Student: A phenylalanine on one of the target's helices lies against several binder side chains. What are the two proteins? Here are their sequences.

Target: MLIKDGKILMLRRFNTGYEDGNYSFPAGHVEEGESFKQTAIREAKEEIGVDVKEEDISLAHVMHRVPLGRISVFMKAEKWEGEIRNLEPEKCDDLSWFDLDVLPKNTIPYIRKAVEGLKGGKVYSEDK

Starting binder: QEPYETITLTGDLEAFDGIRFPEVNLFVYPDPDDPDYYILKIVAIDKDGNEKIKEVRGRLEIQ

Tutor: The target is a bacterial Nudix hydrolase domain-containing protein, and that residue is its Phe36. The design is a 63-residue minibinder whose last strand pairs with the target strand around Ile71, while its second strand runs beside target Val123 and Tyr124. Every structure and every effect on binding here is a computational judgement, not a measurement.

Student: What does p.Ile62Tyr do to target engagement?

Tutor: Probably nothing, by the prediction, so the baseline stays. Binder Ile62, on the last strand, nestles among target Val30, Phe36, Thr39, Ala40 and Val73. Tyrosine keeps Thr39 and Ala40 but trades the others for Glu43 and Met75, suggesting that a larger ring can find compensating contacts.

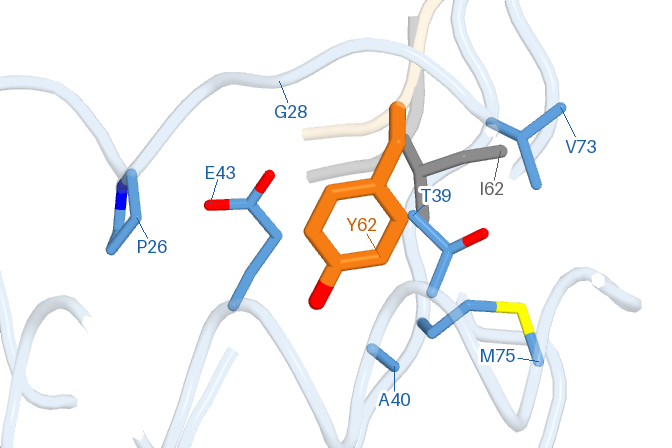
The p.Ile62Tyr swap, old side chain gray and new orange, with target Thr39, Ala40, Glu43 and Met75 in blue. Only one of the repeated predictions is pictured each time, with dashes for its possible hydrogen bonds; the discussion ignores those that don't recur across predictions.

Student: Would p.Ala15Met with p.Gln63Ile make a stronger or a weaker candidate?

Tutor: Stronger, as modelled, and it becomes the baseline. Binder Met15, on the second strand, touches target Tyr124 as alanine does. At the binder's tip, Ile63 gives up target Ala27 and hydrogen bonds to Ser72 and Tyr110, but keeps Phe74 and adds Phe25. Extra nonpolar packing may help, though neither swap is isolated.

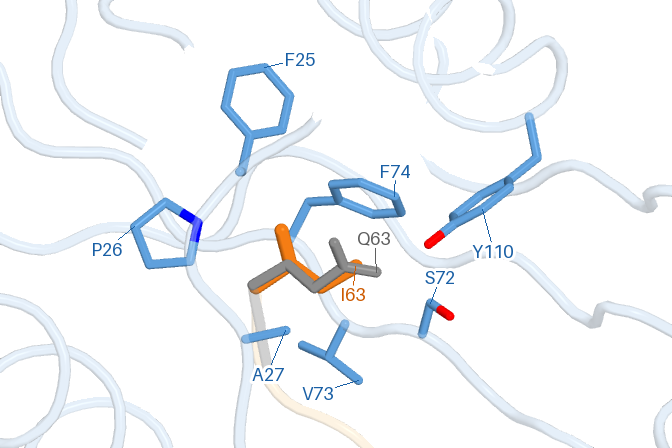
The p.Gln63Ile swap with target Phe25, Ser72, Phe74 and Tyr110.

Student: What is your verdict on p.Tyr4Asn with p.Val56Asp?

Tutor: Unfavourable; predicted binding goes down. On the binder's first strand, Asn4 loses tyrosine's hydrogen bond to the target Glu34 backbone. On the last, Asp56 hydrogen-bonds to target His64 and Tyr124, but leaves Ile71 and puts a negative charge near Glu126. Either swap could be costly.

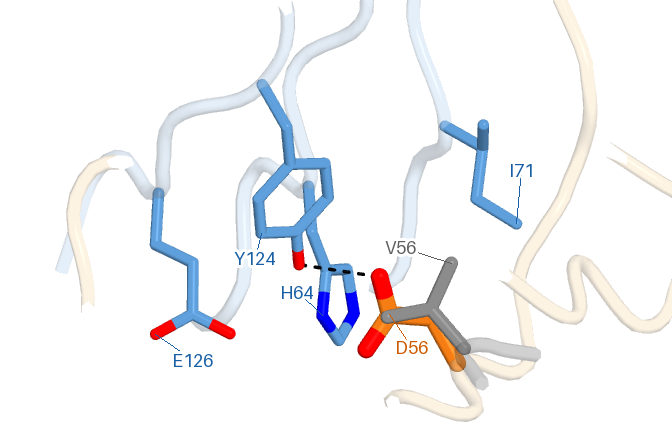
The p.Val56Asp swap with target His64, Ile71, Tyr124 and Glu126.

Student: Predict the consequence of p.Val56Leu with p.Ile62Asn.

Tutor: Weaker engagement is expected. Binder Leu56 keeps valine's partners. Asn62 hydrogen-bonds to the target Phe36 backbone but no longer packs against Val30, Phe36, Ala40 or Val73. A small polar amide plausibly suits this greasy pocket poorly, although leucine may share the blame.

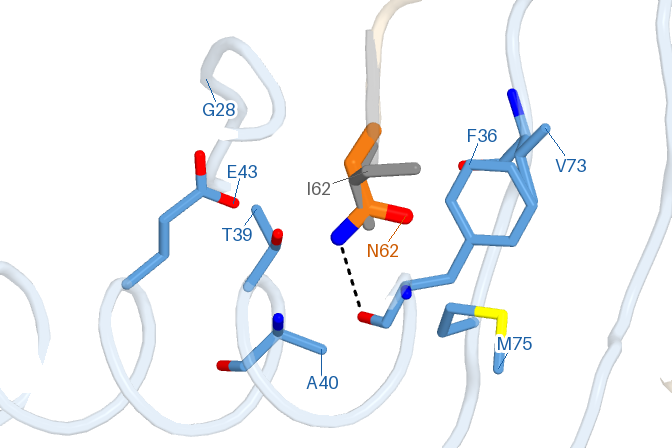
The p.Ile62Asn swap with target Phe36, Thr39, Ala40 and Val73.

Student: Is a variant with p.Glu5His and p.Arg59Glu stronger or weaker?

Tutor: Weaker, the prediction says. Binder His5 still rests against target Ser35 and Phe36, but lacks glutamate's hydrogen bond to the Phe36 backbone. Binder Glu59 keeps the strand pairing and removes a positive charge near target Arg70, while losing a bond to the Leu68 backbone. The lost bonds may outweigh that relief.

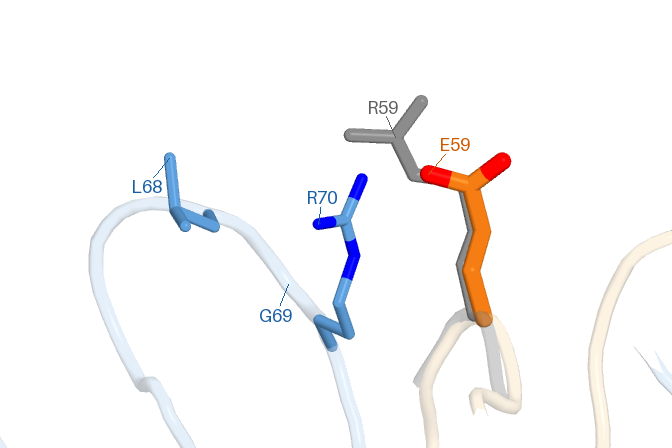
The p.Arg59Glu swap with target Leu68, Gly69 and Arg70.

Student: How do you judge p.Arg59Lys with p.Leu60Phe?

Tutor: Neutral; computed binding is flat, and neither is kept. Binder Lys59 loses the bond to target Leu68 but preserves the backbone pairing. Binder Phe60 holds leucine's contacts with target Phe36 and Ile71 and adds Val73, so there appears to be room for a ring, without clear benefit.

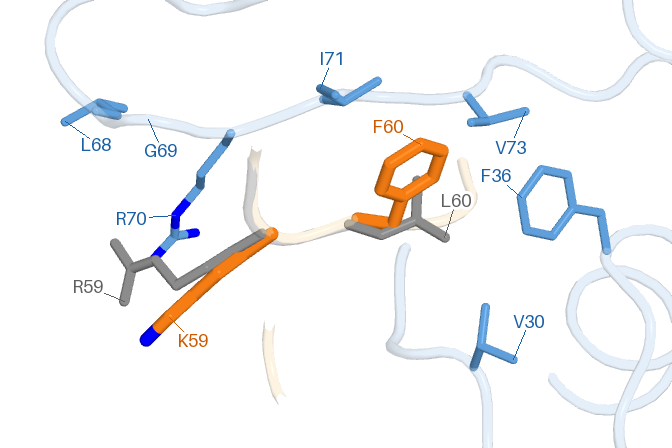
The p.Leu60Phe and p.Arg59Lys swaps with target Phe36, Leu68, Ile71 and Val73.

Student: What follows for engagement from p.Met15Val alone?

Tutor: It is predicted to strengthen, and this becomes the baseline. Binder Met15 leans on target Tyr124, whereas valine only grazes Val123 and Tyr124. Elsewhere, binder Tyr4 gains target Phe36, but other contacts vanish, so contacts don't readily explain the gain. Valine's preference for strands might contribute.

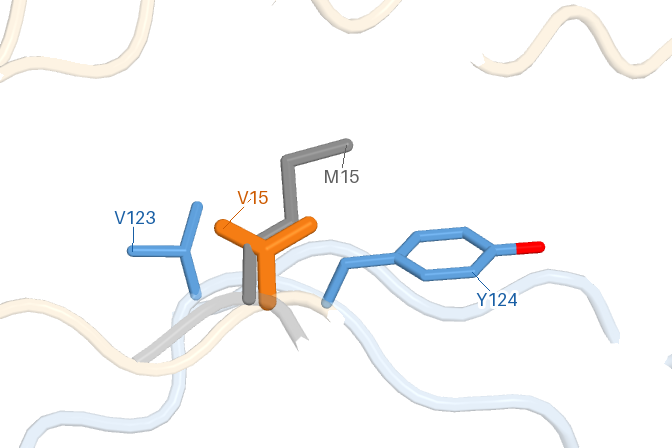
The p.Met15Val swap with target Val123 and Tyr124.

Student: Would p.Glu14Gly, p.Val56Phe and p.Arg57Thr together be stronger or weaker?

Tutor: Far weaker, as computed. Binder Gly14 loses backbone pairing with target Gly121 and Val123, perhaps because glycine loosens the strand. Binder Phe56 keeps target His64 but loses Ile71, and position 57 hardly reaches the target either way. The swaps' shares can't be separated.

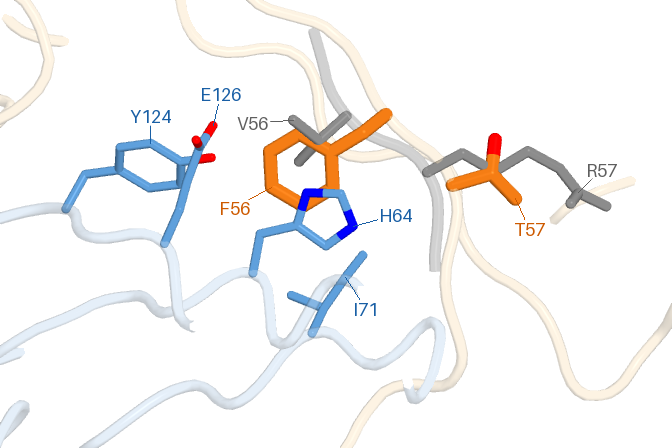
The p.Val56Phe and p.Arg57Thr swaps with target His64, Ile71 and Tyr124.

Student: What verdict does p.Glu5His get by itself?

Tutor: Very unfavourable; predicted binding falls sharply. Histidine again touches target Ser35 and Phe36 without the backbone hydrogen bond, and neighbouring binder Tyr4 comes off target Val30 and Phe36. A carboxylate is a good acceptor for an exposed backbone NH near the start of a helix, which may be glutamate's role.

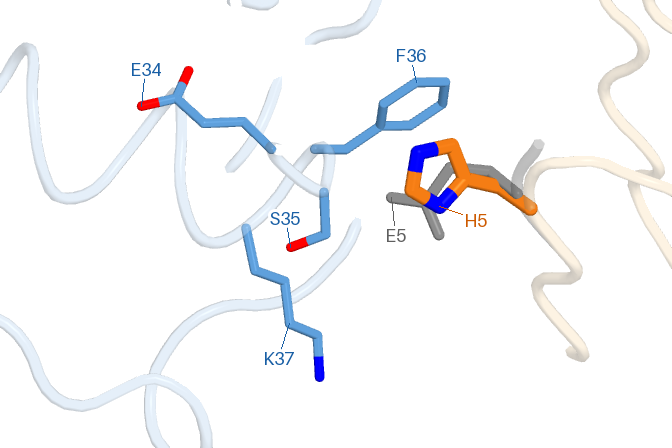
The p.Glu5His swap with target Ser35 and Phe36.

Student: What do you expect from p.Pro30Lys, p.Glu61Asp and p.Ile63Gln?

Tutor: Stronger predicted engagement, and all three join the baseline. Binder position 30, on the fourth strand, has no lasting target contact before or after. The shorter Asp61 keeps the salt bridges to target Arg65 and Arg70. Restored binder Gln63 leaves target Phe25 and regains its hydrogen bond to Tyr110. No swap earns sole credit, and both residues tried at 63 appear in improved designs.

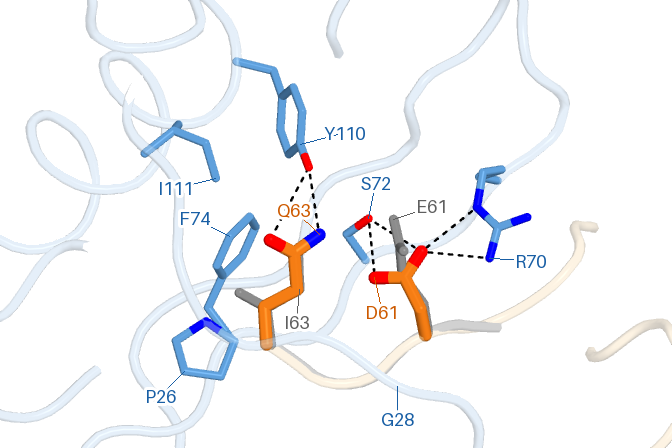
The p.Ile63Gln and p.Glu61Asp swaps with target Arg70, Ser72, Phe74 and Tyr110.

Student: Is the candidate stronger or weaker with p.Val15Ser, p.Ile42Glu and p.Leu60Ala?

Tutor: Much weaker, in the model. Binder Ser15 loses target Val123, Glu42 on the fifth strand only skims the Tyr124 that isoleucine covers, and Ala60 keeps target Phe36 but loses His29, Ile71 and Val73. Each swap strips away nonpolar surface, a likely shared cause.

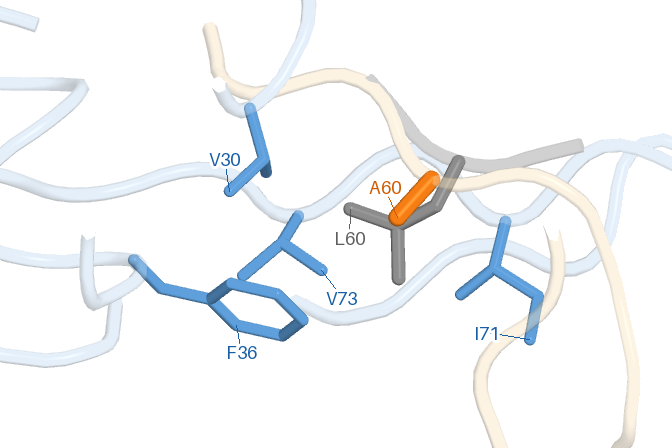
The p.Leu60Ala swap with target Phe36, Ile71 and Val73.

Student: Your verdict on p.Val56Ile with p.Ile62Leu?

Tutor: Unfavourable; modelled binding drops. Binder Ile56 adds target Tyr124, while Leu62 loses target Val30 and Ala40. Both swaps stay hydrophobic, so shape may matter. Tyrosine at 62 also loses Val30 without penalty, however, so that contact alone is a poor explanation.

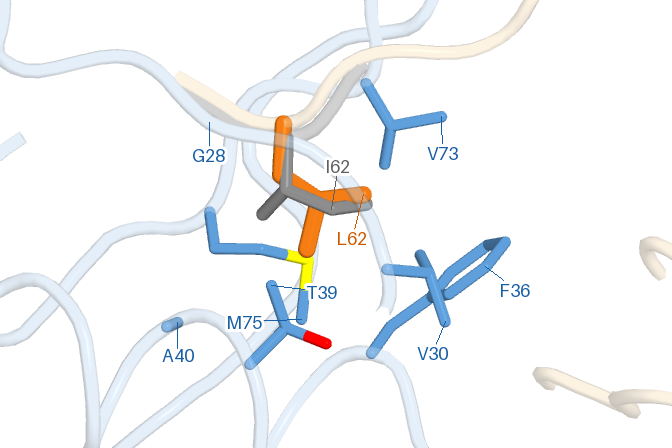
The p.Ile62Leu swap with target Val30, Phe36, Thr39 and Ala40.

Student: How would p.Glu5Trp with p.Lys54Ile affect engagement?

Tutor: It is predicted to weaken. Binder Trp5 lies against target Phe36 and Met75 but forfeits Ser35 and the backbone bond. On the last strand, Ile54 keeps target Tyr124 but cannot form lysine's salt bridge to Glu126. Greasy contact apparently fails to replace the polar interactions.

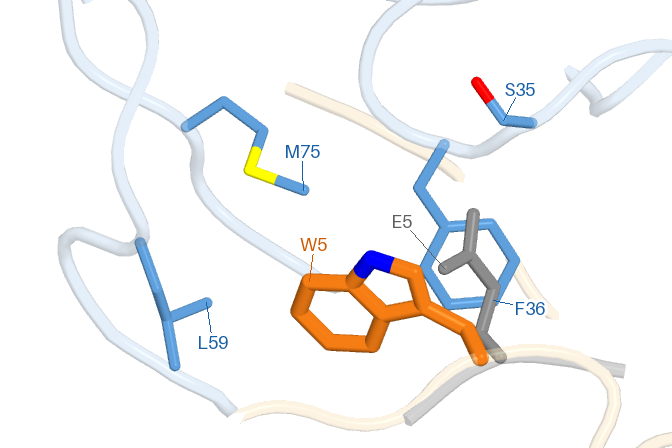
The p.Glu5Trp swap with target Ser35, Phe36 and Met75.

Student: Stronger or weaker with p.Glu5Arg, p.Val15Leu and p.Val56Leu?

Tutor: Far weaker, by the prediction. Binder Arg5 bonds to the target backbone at Glu34 instead of Phe36, and binder Tyr4 loses target Val30 and Phe36. Leu15 shifts from target Val123 to Tyr124, which Leu56 also reaches. The pattern recalls the lone histidine trial, though the leucines may contribute.

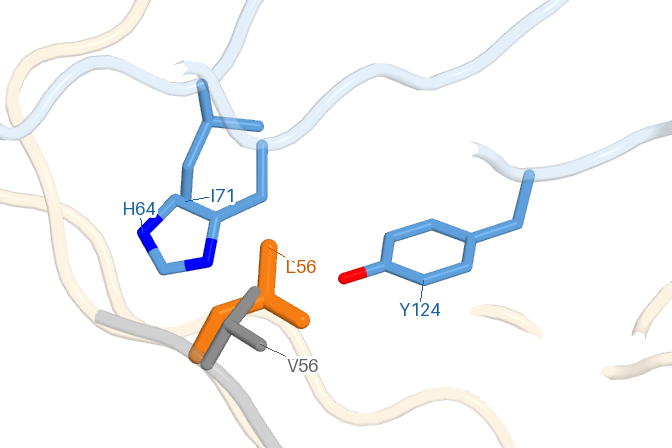
The p.Val56Leu swap with target His64, Ile71 and Tyr124.

Student: How do you rate p.Leu40Val, p.Gly58Lys and p.Arg59Glu?

Tutor: Very unfavourable; computed binding drops steeply. Binder Val40, on the fifth strand, still meets target Ile71. Lys58 puts a long side chain against target His64, Gly69, Arg70 and Ile71, where glycine makes scant contact, and binder Glu59 loses backbone pairing with target Gly69. That pairing survives in the earlier Glu59 trial, so crowding by lysine is a suspect.

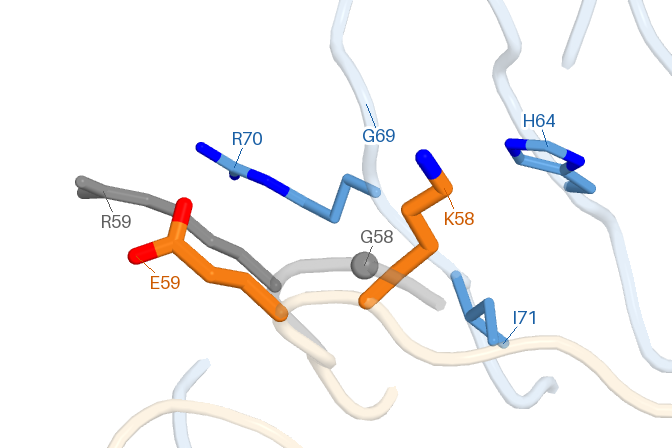
The p.Arg59Glu and p.Gly58Lys swaps with target His64, Gly69, Arg70 and Ile71.

Student: Predict the effect of p.Glu5Asp with p.Lys54Gly.

Tutor: Probably no change in modelled engagement, so the baseline stands. Binder Asp5 stops packing against target Phe36 but keeps the bond to its backbone, supporting the carboxylate idea. Binder Gly54 loses target Tyr124 and Glu126, so that salt bridge seems dispensable, at least in this pairing.

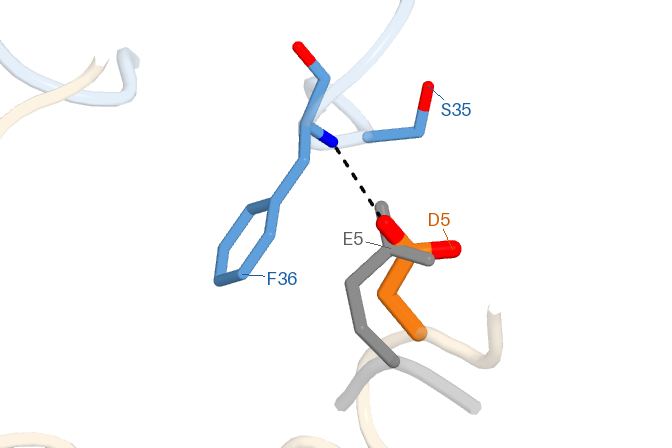
The p.Glu5Asp swap with target Ser35 and Phe36.

Student: Would p.Phe21Tyr be a stronger or a weaker candidate?

Tutor: Neither; it is predicted to be equivalent and isn't kept. Binder position 21, on the third strand, makes no stable target contact with either ring, so the added hydroxyl presumably has nothing to engage.

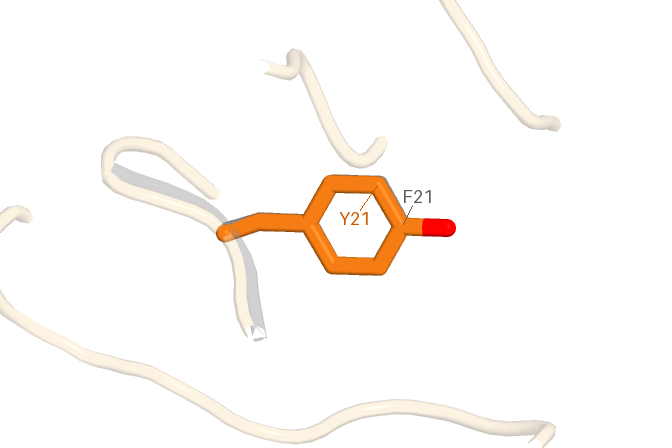
The p.Phe21Tyr swap, with no target residue near enough to draw.

Student: What verdict would you give p.Glu5Ile with p.Glu14Tyr?

Tutor: Very unfavourable; expected binding falls a long way. Binder Ile5 touches target Ser35 and Phe36, but its side chain cannot hydrogen-bond. Tyr14 preserves backbone pairing with target Gly121 and Val123, though binder Arg20 loses its bond to target Gly120. Position 5 is the likelier cause, without being isolated here.

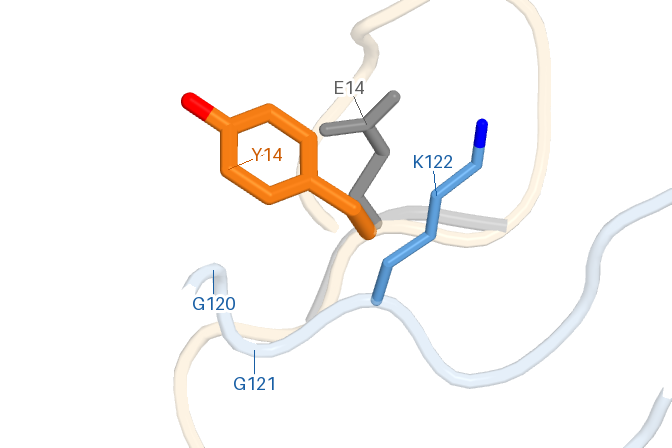
The p.Glu14Tyr swap with target Gly120, Gly121 and Lys122.

Student: Which design comes out best overall?

Tutor: The baseline carrying p.Ala15Val, p.Pro30Lys and p.Glu61Asp relative to the start. It is predicted to bind far better than the starting design, with a confidently modelled interface.

Final binder: QEPYETITLTGDLEVFDGIRFPEVNLFVYKDPDDPDYYILKIVAIDKDGNEKIKEVRGRLDIQ

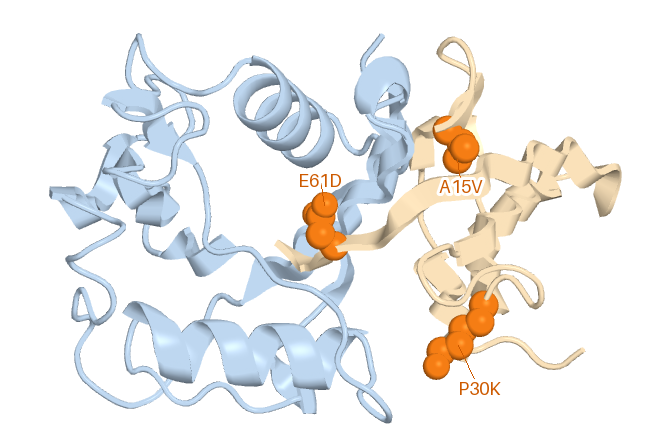
The final complex, target pale blue and binder pale orange, with side chains that differ from the start as orange spheres.

Student: So what does this target want from a binder?

Tutor: The predictions favour backbone pairing from binder positions 59, 61 and 63 to the target strand running from Gly69 to Met75, and from binder 14 to target Gly121 and Val123. The clearest side-chain preference is an acid at binder 5, glutamate or aspartate, bonding to the target Phe36 backbone, with binder Tyr4 alongside.

Beside target Phe36, they favour substantial hydrophobic or aromatic binder residues: leucine or phenylalanine at 60, and isoleucine or tyrosine at 62. An acid at 61 faces target Arg65 and Arg70, while 63 accommodates glutamine or isoleucine. Valine beats methionine at 15, and is the safest choice at 56, where every replacement appears in a poorer design.

They argue against replacing the acid at binder 5 with a neutral or basic residue. On evidence from combined swaps only, they also discourage glycine at 14, a long side chain at 58, acids at 42 or 56, alanine at 60, and asparagine or leucine at 62.